# Substitutions in a nanobody against FliJ

The target is the flagellar export protein FliJ from Rhodobacterales: MTRKKDLARLASLSGLILDQKLAVLQSLAAEREASLQRLRDLAQNNPGKYETPQDAQVALRYNRWADARRADINITLARQTAEWLDARAEAKHAFGRAEVLRQLQGKEAK

The starting nanobody, numbered sequentially along its chain, is: DVQLQESGGGLVQAGGSLRLSCAASGSTSSILLMGWWRQAPGKEREFVARITRDGAARLADSVKGRFTISIDSAENTLALQMNRLKPEDTAVYYCFAWNDRLYWGQGTQVTVSS

A model of the two together, with the target as the first chain:
Amino acid sequence: MTRKKDLARLASLSGLILDQKLAVLQSLAAEREASLQRLRDLAQNNPGKYETPQDAQVALRYNRWADARRADINITLARQTAEWLDARAEAKHAFGRAEVLRQLQGKEAK
Amino acid sequence: DVQLQESGGGLVQAGGSLRLSCAASGSTSSILLMGWWRQAPGKEREFVARITRDGAARLADSVKGRFTISIDSAENTLALQMNRLKPEDTAVYYCFAWNDRLYWGQGTQVTVSS
């Protein structure tokens, strides 16, 4: 019969699925890291020292703008984090399935 | 954390060969697999090859029979032997490693001239 051939097909498919899951994970991790970098950039642009009253007013306007930007980025980051965690779990499950099929394929070949 | 450093890229004529290397450092004992992606300018990243710690390899159909992937688990060094190179193999090649988290290097340029 074709049990060995069917097992080889399933093992090949599971490997392809793992490859796709890892590609999705990389893309989501890169997007999430970019959002984290934008938050770090906003934190670094606050000088924290005022020489004149005009300097203080400029800093207040910047902080209001930065707070609005930070709020927007945090909304995006929350969605990105959920997607990234899901992609991590999917890659872990795909790896486990591929490993089980590879081990079964090894047993059938002997 | 895991750090990956690629090497071995360069310019080669069609039909030639190159050998890429990737050294892994840091928390490497938990790495379950390593591999290679590639990305040509203006194109999506493409899977090339991966290998498990115990040597089980998978290669993309486009490179089967021309490329060979190997790993030295004791040294955490990944290699990609690329033979019979074609201009369409021109890309930046990225090493990756996976241990529940995914790590990748900064890439090495491979250019195949006709």

Every structure and every statement about binding here is a computational prediction, not a measurement.

1. The first variant makes D54G in CDR2 and D100Y in CDR3, and comes out far behind the starting template in the prediction. The aspartates formed salt bridges with the target's R102 and R88, respectively. Without them the nanobody cannot be placed reliably. Losing the charges may matter, but the two effects cannot be separated.

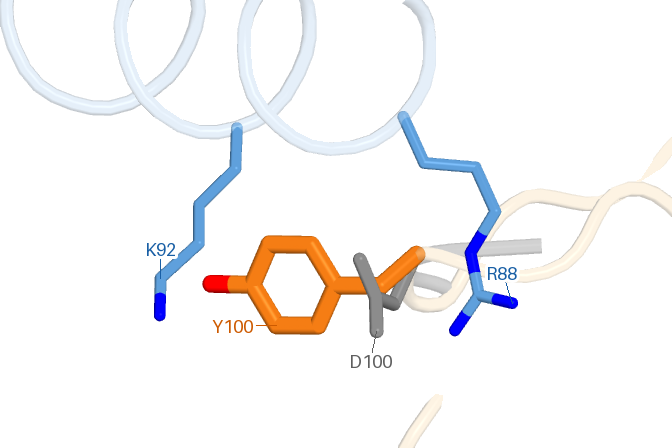
D100Y near the target's R88 and K92, with the old side chain gray, the new one orange and target residues blue. Dashes in these pictures mark polar contacts in a single prediction; only those that persist from model to model count as bonds in the text.

2. With W98Y and L102F, both in CDR3, the variant is expected to be a much weaker binder. W98 lay against the target's L22, A91, K92 and F95, and L102 against its L25 and Q26. No dependable binding mode emerges, so either ring could be a poor fit.

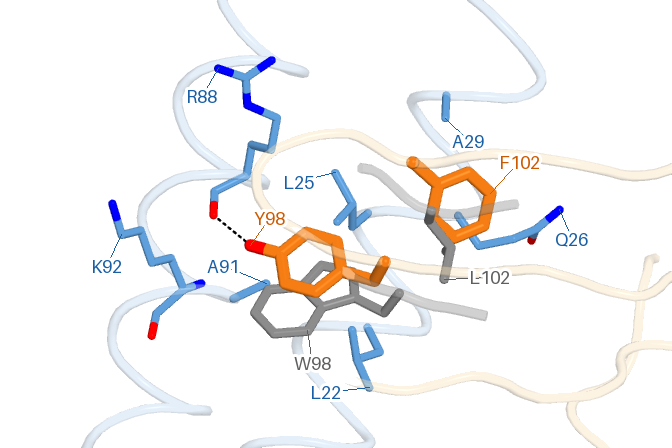
W98Y and L102F with target residues including L22, L25, Q26 and K92.

3. L102M alone is inferior by the score. Methionine keeps the target's L25 but leaves Q26, while the nanobody's framework residues W37, R45 and W104 also lose contacts around Q26 and A29. A similarly greasy side chain can apparently still unsettle its neighbors.

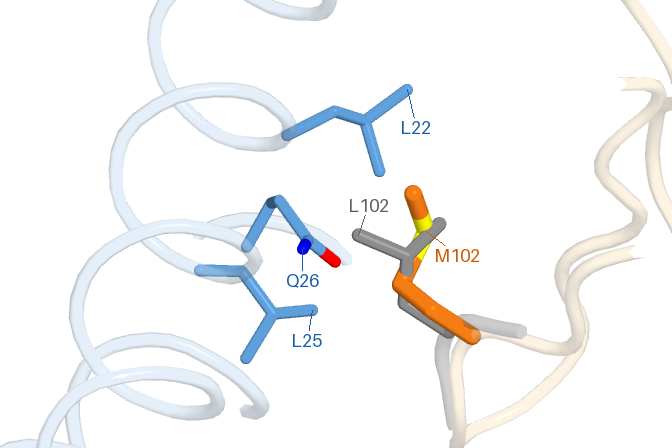
L102M beside the target's L22, L25 and Q26.

4. R58H, in CDR2, leaves the prediction about level. Arginine touched the target's G15 and L16 and formed a salt bridge with D19, whereas histidine only grazes D19. The nanobody's R50 also pairs with D19, which may make this bridge dispensable. The template keeps R58.

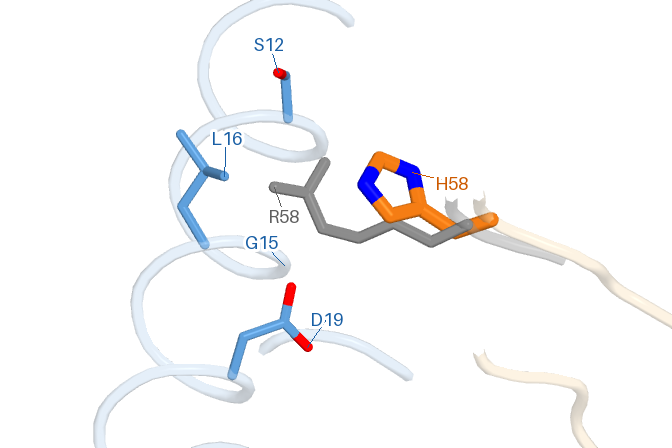
R58H near the target's G15, L16 and D19.

5. The CDR3 substitution R101P comes out behind in the prediction. Arginine only brushed the target's R88, and proline makes no lasting contact, although the neighboring D100 gains a salt bridge with the target's K92. The contacts do not explain the decline; proline may constrain the loop unfavorably.

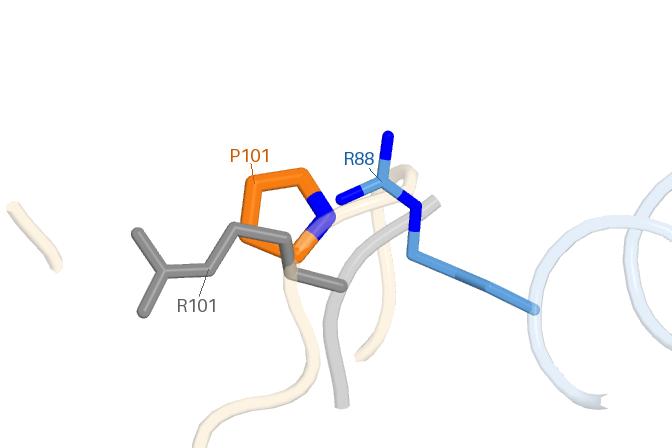
R101P near the target's R88.

6. Combining L32F and L33W in CDR1 gives a variant far inferior by the score. Both leucines rested on the target's F95, and with the larger rings the complex has no trustworthy arrangement. Crowding by one or both is plausible.

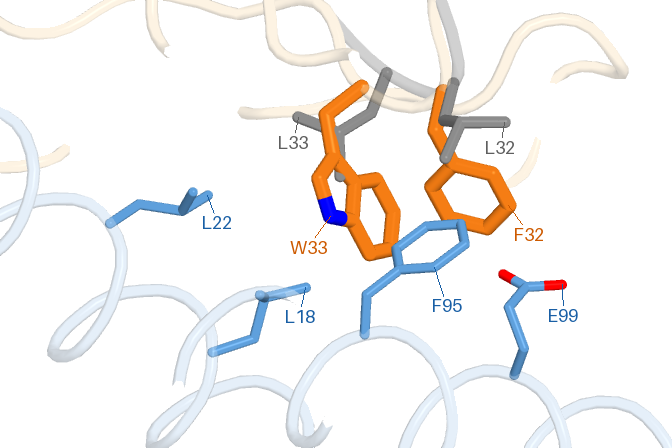
L32F and L33W, laid onto the earlier design's pose, with the target's L18, L22, F95 and E99.

7. With N99D and R101M in CDR3, the variant is expected to be a stronger binder and becomes the template. Position 99 makes no sustained target contact before or after. Where arginine skimmed the target's R88, methionine settles against both W84 and R88. An uncharged, flexible chain should suit an aromatic ring and an arginine's hydrocarbon stem, though N99D may also contribute.

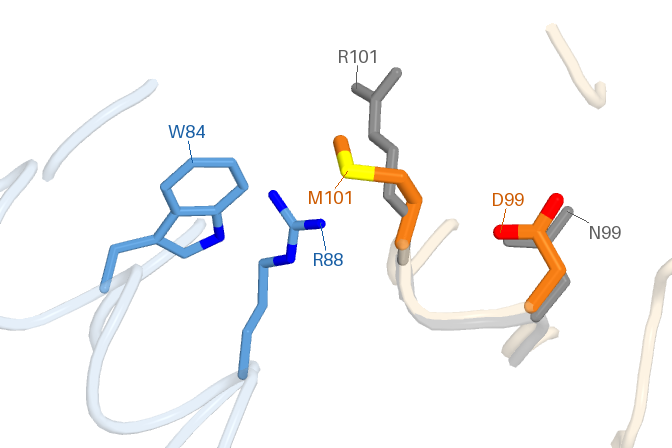
N99D and R101M with the target's W84 and R88.

8. W98M with M101Q falls far behind the new template in the prediction. Of the tryptophan's target partners, M98 retains only F95, and Q101 keeps R88 but loses W84. The nanobody's F96 reaches the target's L22, and its D100 switches from R88 to K92. Reduced nonpolar contact at both substituted positions is a likely cause.

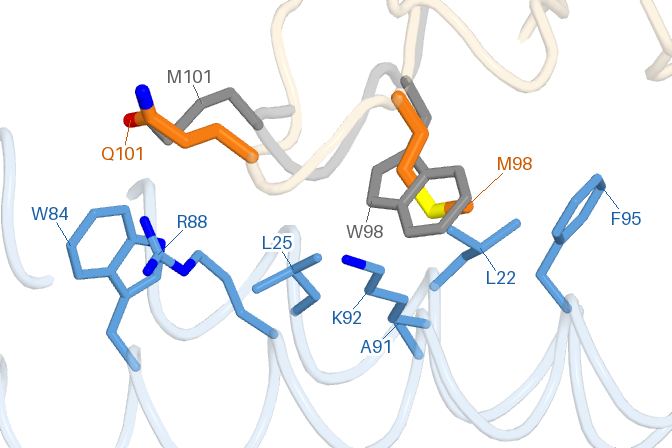
W98M and M101Q with target residues including L22, W84, R88 and F95.

9. On this template, L102M is expected to weaken binding. Methionine holds both of leucine's target partners, L25 and Q26, but the framework shifts: W37 trades the target's L22 for A23, R45 loses its hydrogen bond to Q26, and W104 leaves A29. As in variant 3, the cost seems to fall on the neighbors.

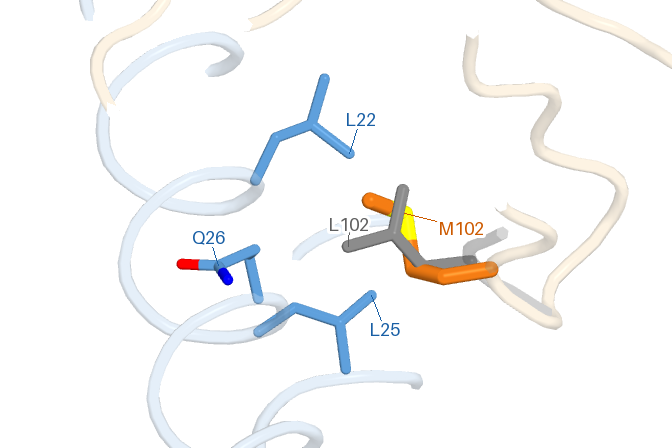
L102M with the target's L22, L25 and Q26.

10. The CDR2 charge reversal R50E is far inferior by the score. Arginine formed a salt bridge with the target's D19, hydrogen-bonded to the G15 backbone and touched L18. Glutamate instead puts negative charge beside D19, and framework contacts with the target's Q26 and A29 drop away. Repulsion replacing attraction is the natural reading.

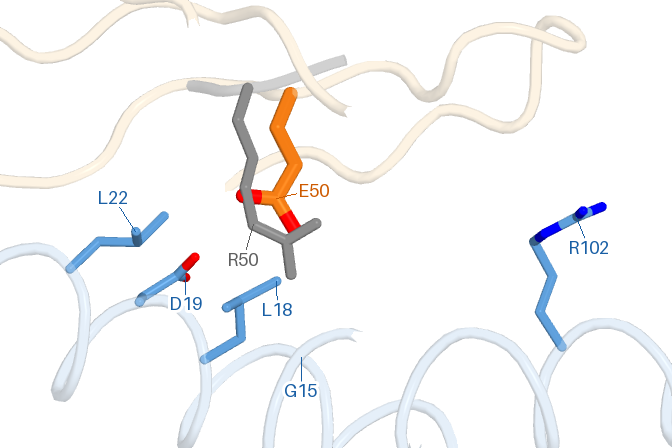
R50E near the target's G15, L18 and D19.

11. T52V, also in CDR2, comes out behind in the prediction. Both side chains make only glancing contact with the target's F95, E99 and R102. The nanobody's R50, however, loses its hold on the target's G15 and L18, while R58 leans onto D19. Valine lacks threonine's hydroxyl, which may help organize the loop.

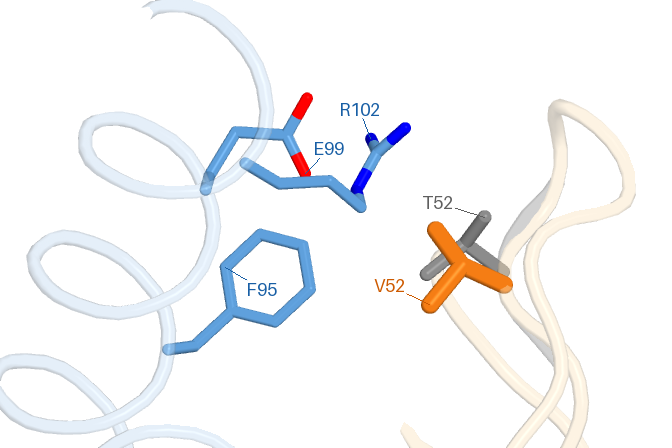
T52V near the target's F95, E99 and R102.

12. R53I in CDR2 plus L102W in CDR3 is expected to give a much weaker binder, and its position on the target is uncertain. R53 had no regular target partner, whereas L102 sat against the target's L25 and Q26. Together with variant 2, this suggests little room for a ring at nanobody position 102, though neither variant tests that alone.

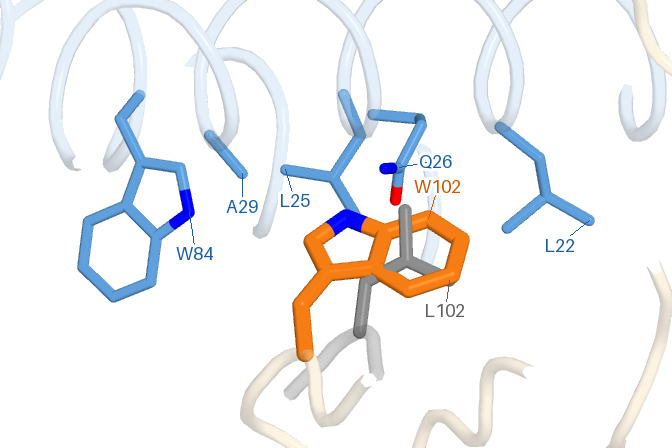
L102W with target residues including L25, Q26 and W84.

13. W98F with M101R is about equal to the template by the score and is not carried forward. Phenylalanine keeps the target's L22, A91 and K92, exchanging F95 for L25. Arginine gives up methionine's contact with the target's W84 and brings positive charge near R88. The smaller ring seems tolerated, although opposing effects could be canceling.

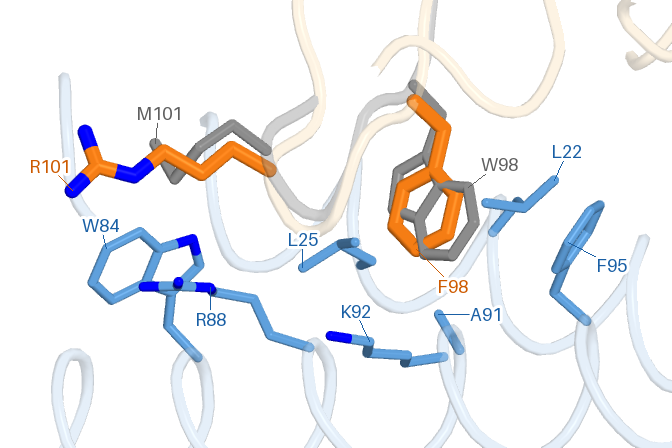
W98F and M101R with target residues including L22, W84, R88 and F95.

14. L32S, in CDR1, comes out ahead in the prediction and joins the template. Serine still touches the target's F95, as leucine did. The nanobody's W98 gains the target's L25, while D100 loses its salt bridge to R88 and lies against K92. A smaller side chain may let the loops settle more comfortably.

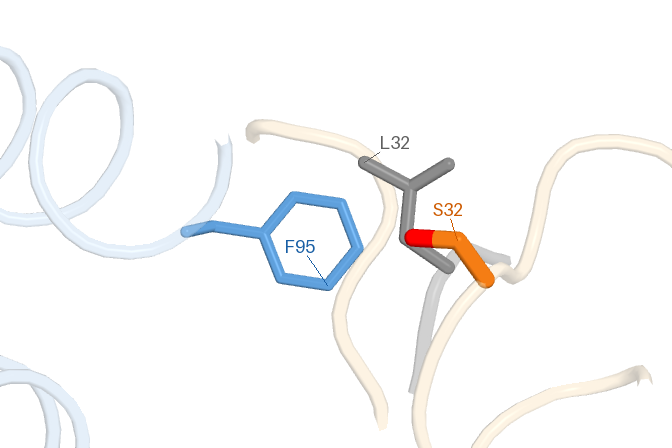
L32S beside the target's F95.

15. F96Y and L102M, both in CDR3, are together superior by the score, and both are carried forward. Phenylalanine grazed the target's L22, and tyrosine lightly touches D19 too. M102 adds the target's L22 to L25 and Q26. The nanobody's R45 gains hydrogen bonds to the target's S27 and A23 backbone, and L33 reaches L22, while W37 loses L22 and R50 loses G15 and L18. Since L102M alone fared worse on earlier templates, its effect probably depends on context, perhaps Y96 or S32.

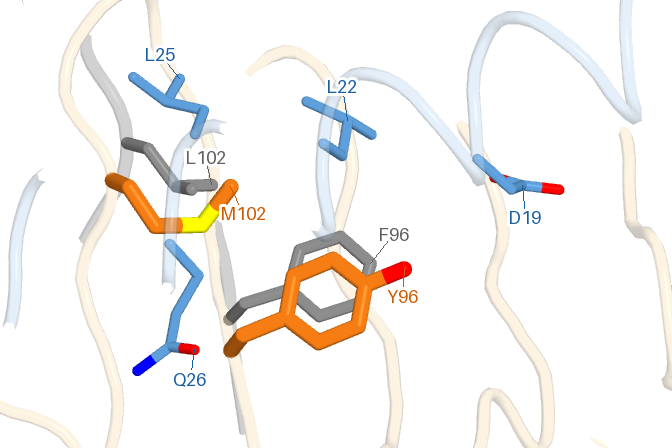
F96Y and L102M with the target's D19, L22, L25 and Q26.

16. D54S with A56G, in CDR2, neither gains nor loses in the prediction, so the template stays. Aspartate paired with the target's R102 but sat near its negative E99; serine hydrogen-bonds to both. Glycine loses most of alanine's contact with that arginine, and the nanobody's L33 leaves the target's F95. Relief from repulsion may offset these losses.

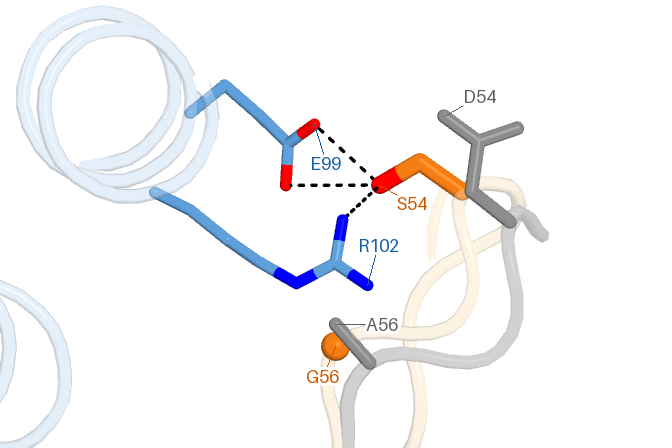
D54S and A56G with the target's E99 and R102.

17. D54Y with Y96F is expected to be a far weaker binder. Y54 lies against the target's E99 and R102 without the salt bridge, and F96 loses tyrosine's light contacts with D19 and L22. The nanobody's R45 also loses its hydrogen bonds to the target's A23 and Q26. That fits a supporting role for Y96, but D54Y could equally be responsible.

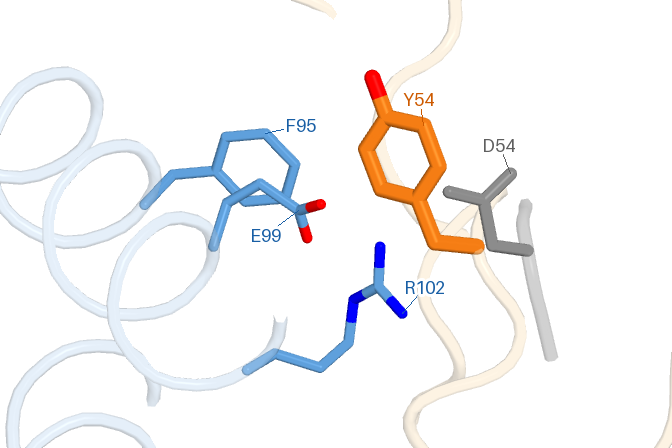
D54Y with the target's F95, E99 and R102.

The best design is variant 15, carrying L32S, F96Y, N99D, R101M and L102M. It comes out far ahead of the start, with a confidently predicted interface. Its sequence is: DVQLQESGGGLVQAGGSLRLSCAASGSTSSISLMGWWRQAPGKEREFVARITRDGAARLADSVKGRFTISIDSAENTLALQMNRLKPEDTAVYYCYAWDDMMYWGQGTQVTVSS

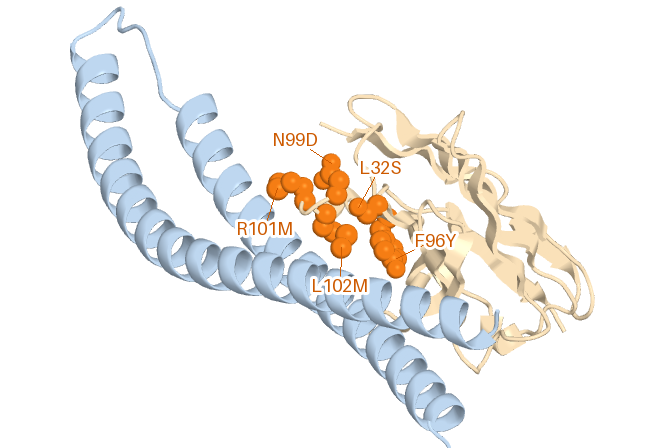
The final complex, with the target pale blue, the nanobody pale orange and side chains that differ from the start as orange spheres.

The predictions favor nonpolar coverage of FliJ's helical surface around L22, L25, W84 and F95, bordered by complementary charges. On the nanobody, that means W or perhaps F at 98, a small residue at 32 beside L33, and M101 alongside D99. Position 102 suits leucine, or methionine in the company of S32 and Y96. Framework residues W37, R45 and W104 hold the area around the target's Q26, and losing their contacts often accompanies a decline.

Among polar positions, the predictions favor the nanobody's R50 facing the target's D19, D100 near R88, and aspartate or perhaps serine at 54 facing R102, with threonine kept at 52. R58 is more negotiable. They disfavor negative charge at nanobody position 50, valine at 52 and proline at 101. Rings at 32, 33, 54, 100 or 102, and methionine or tyrosine at 98, also warrant caution, though each appears only in paired substitutions.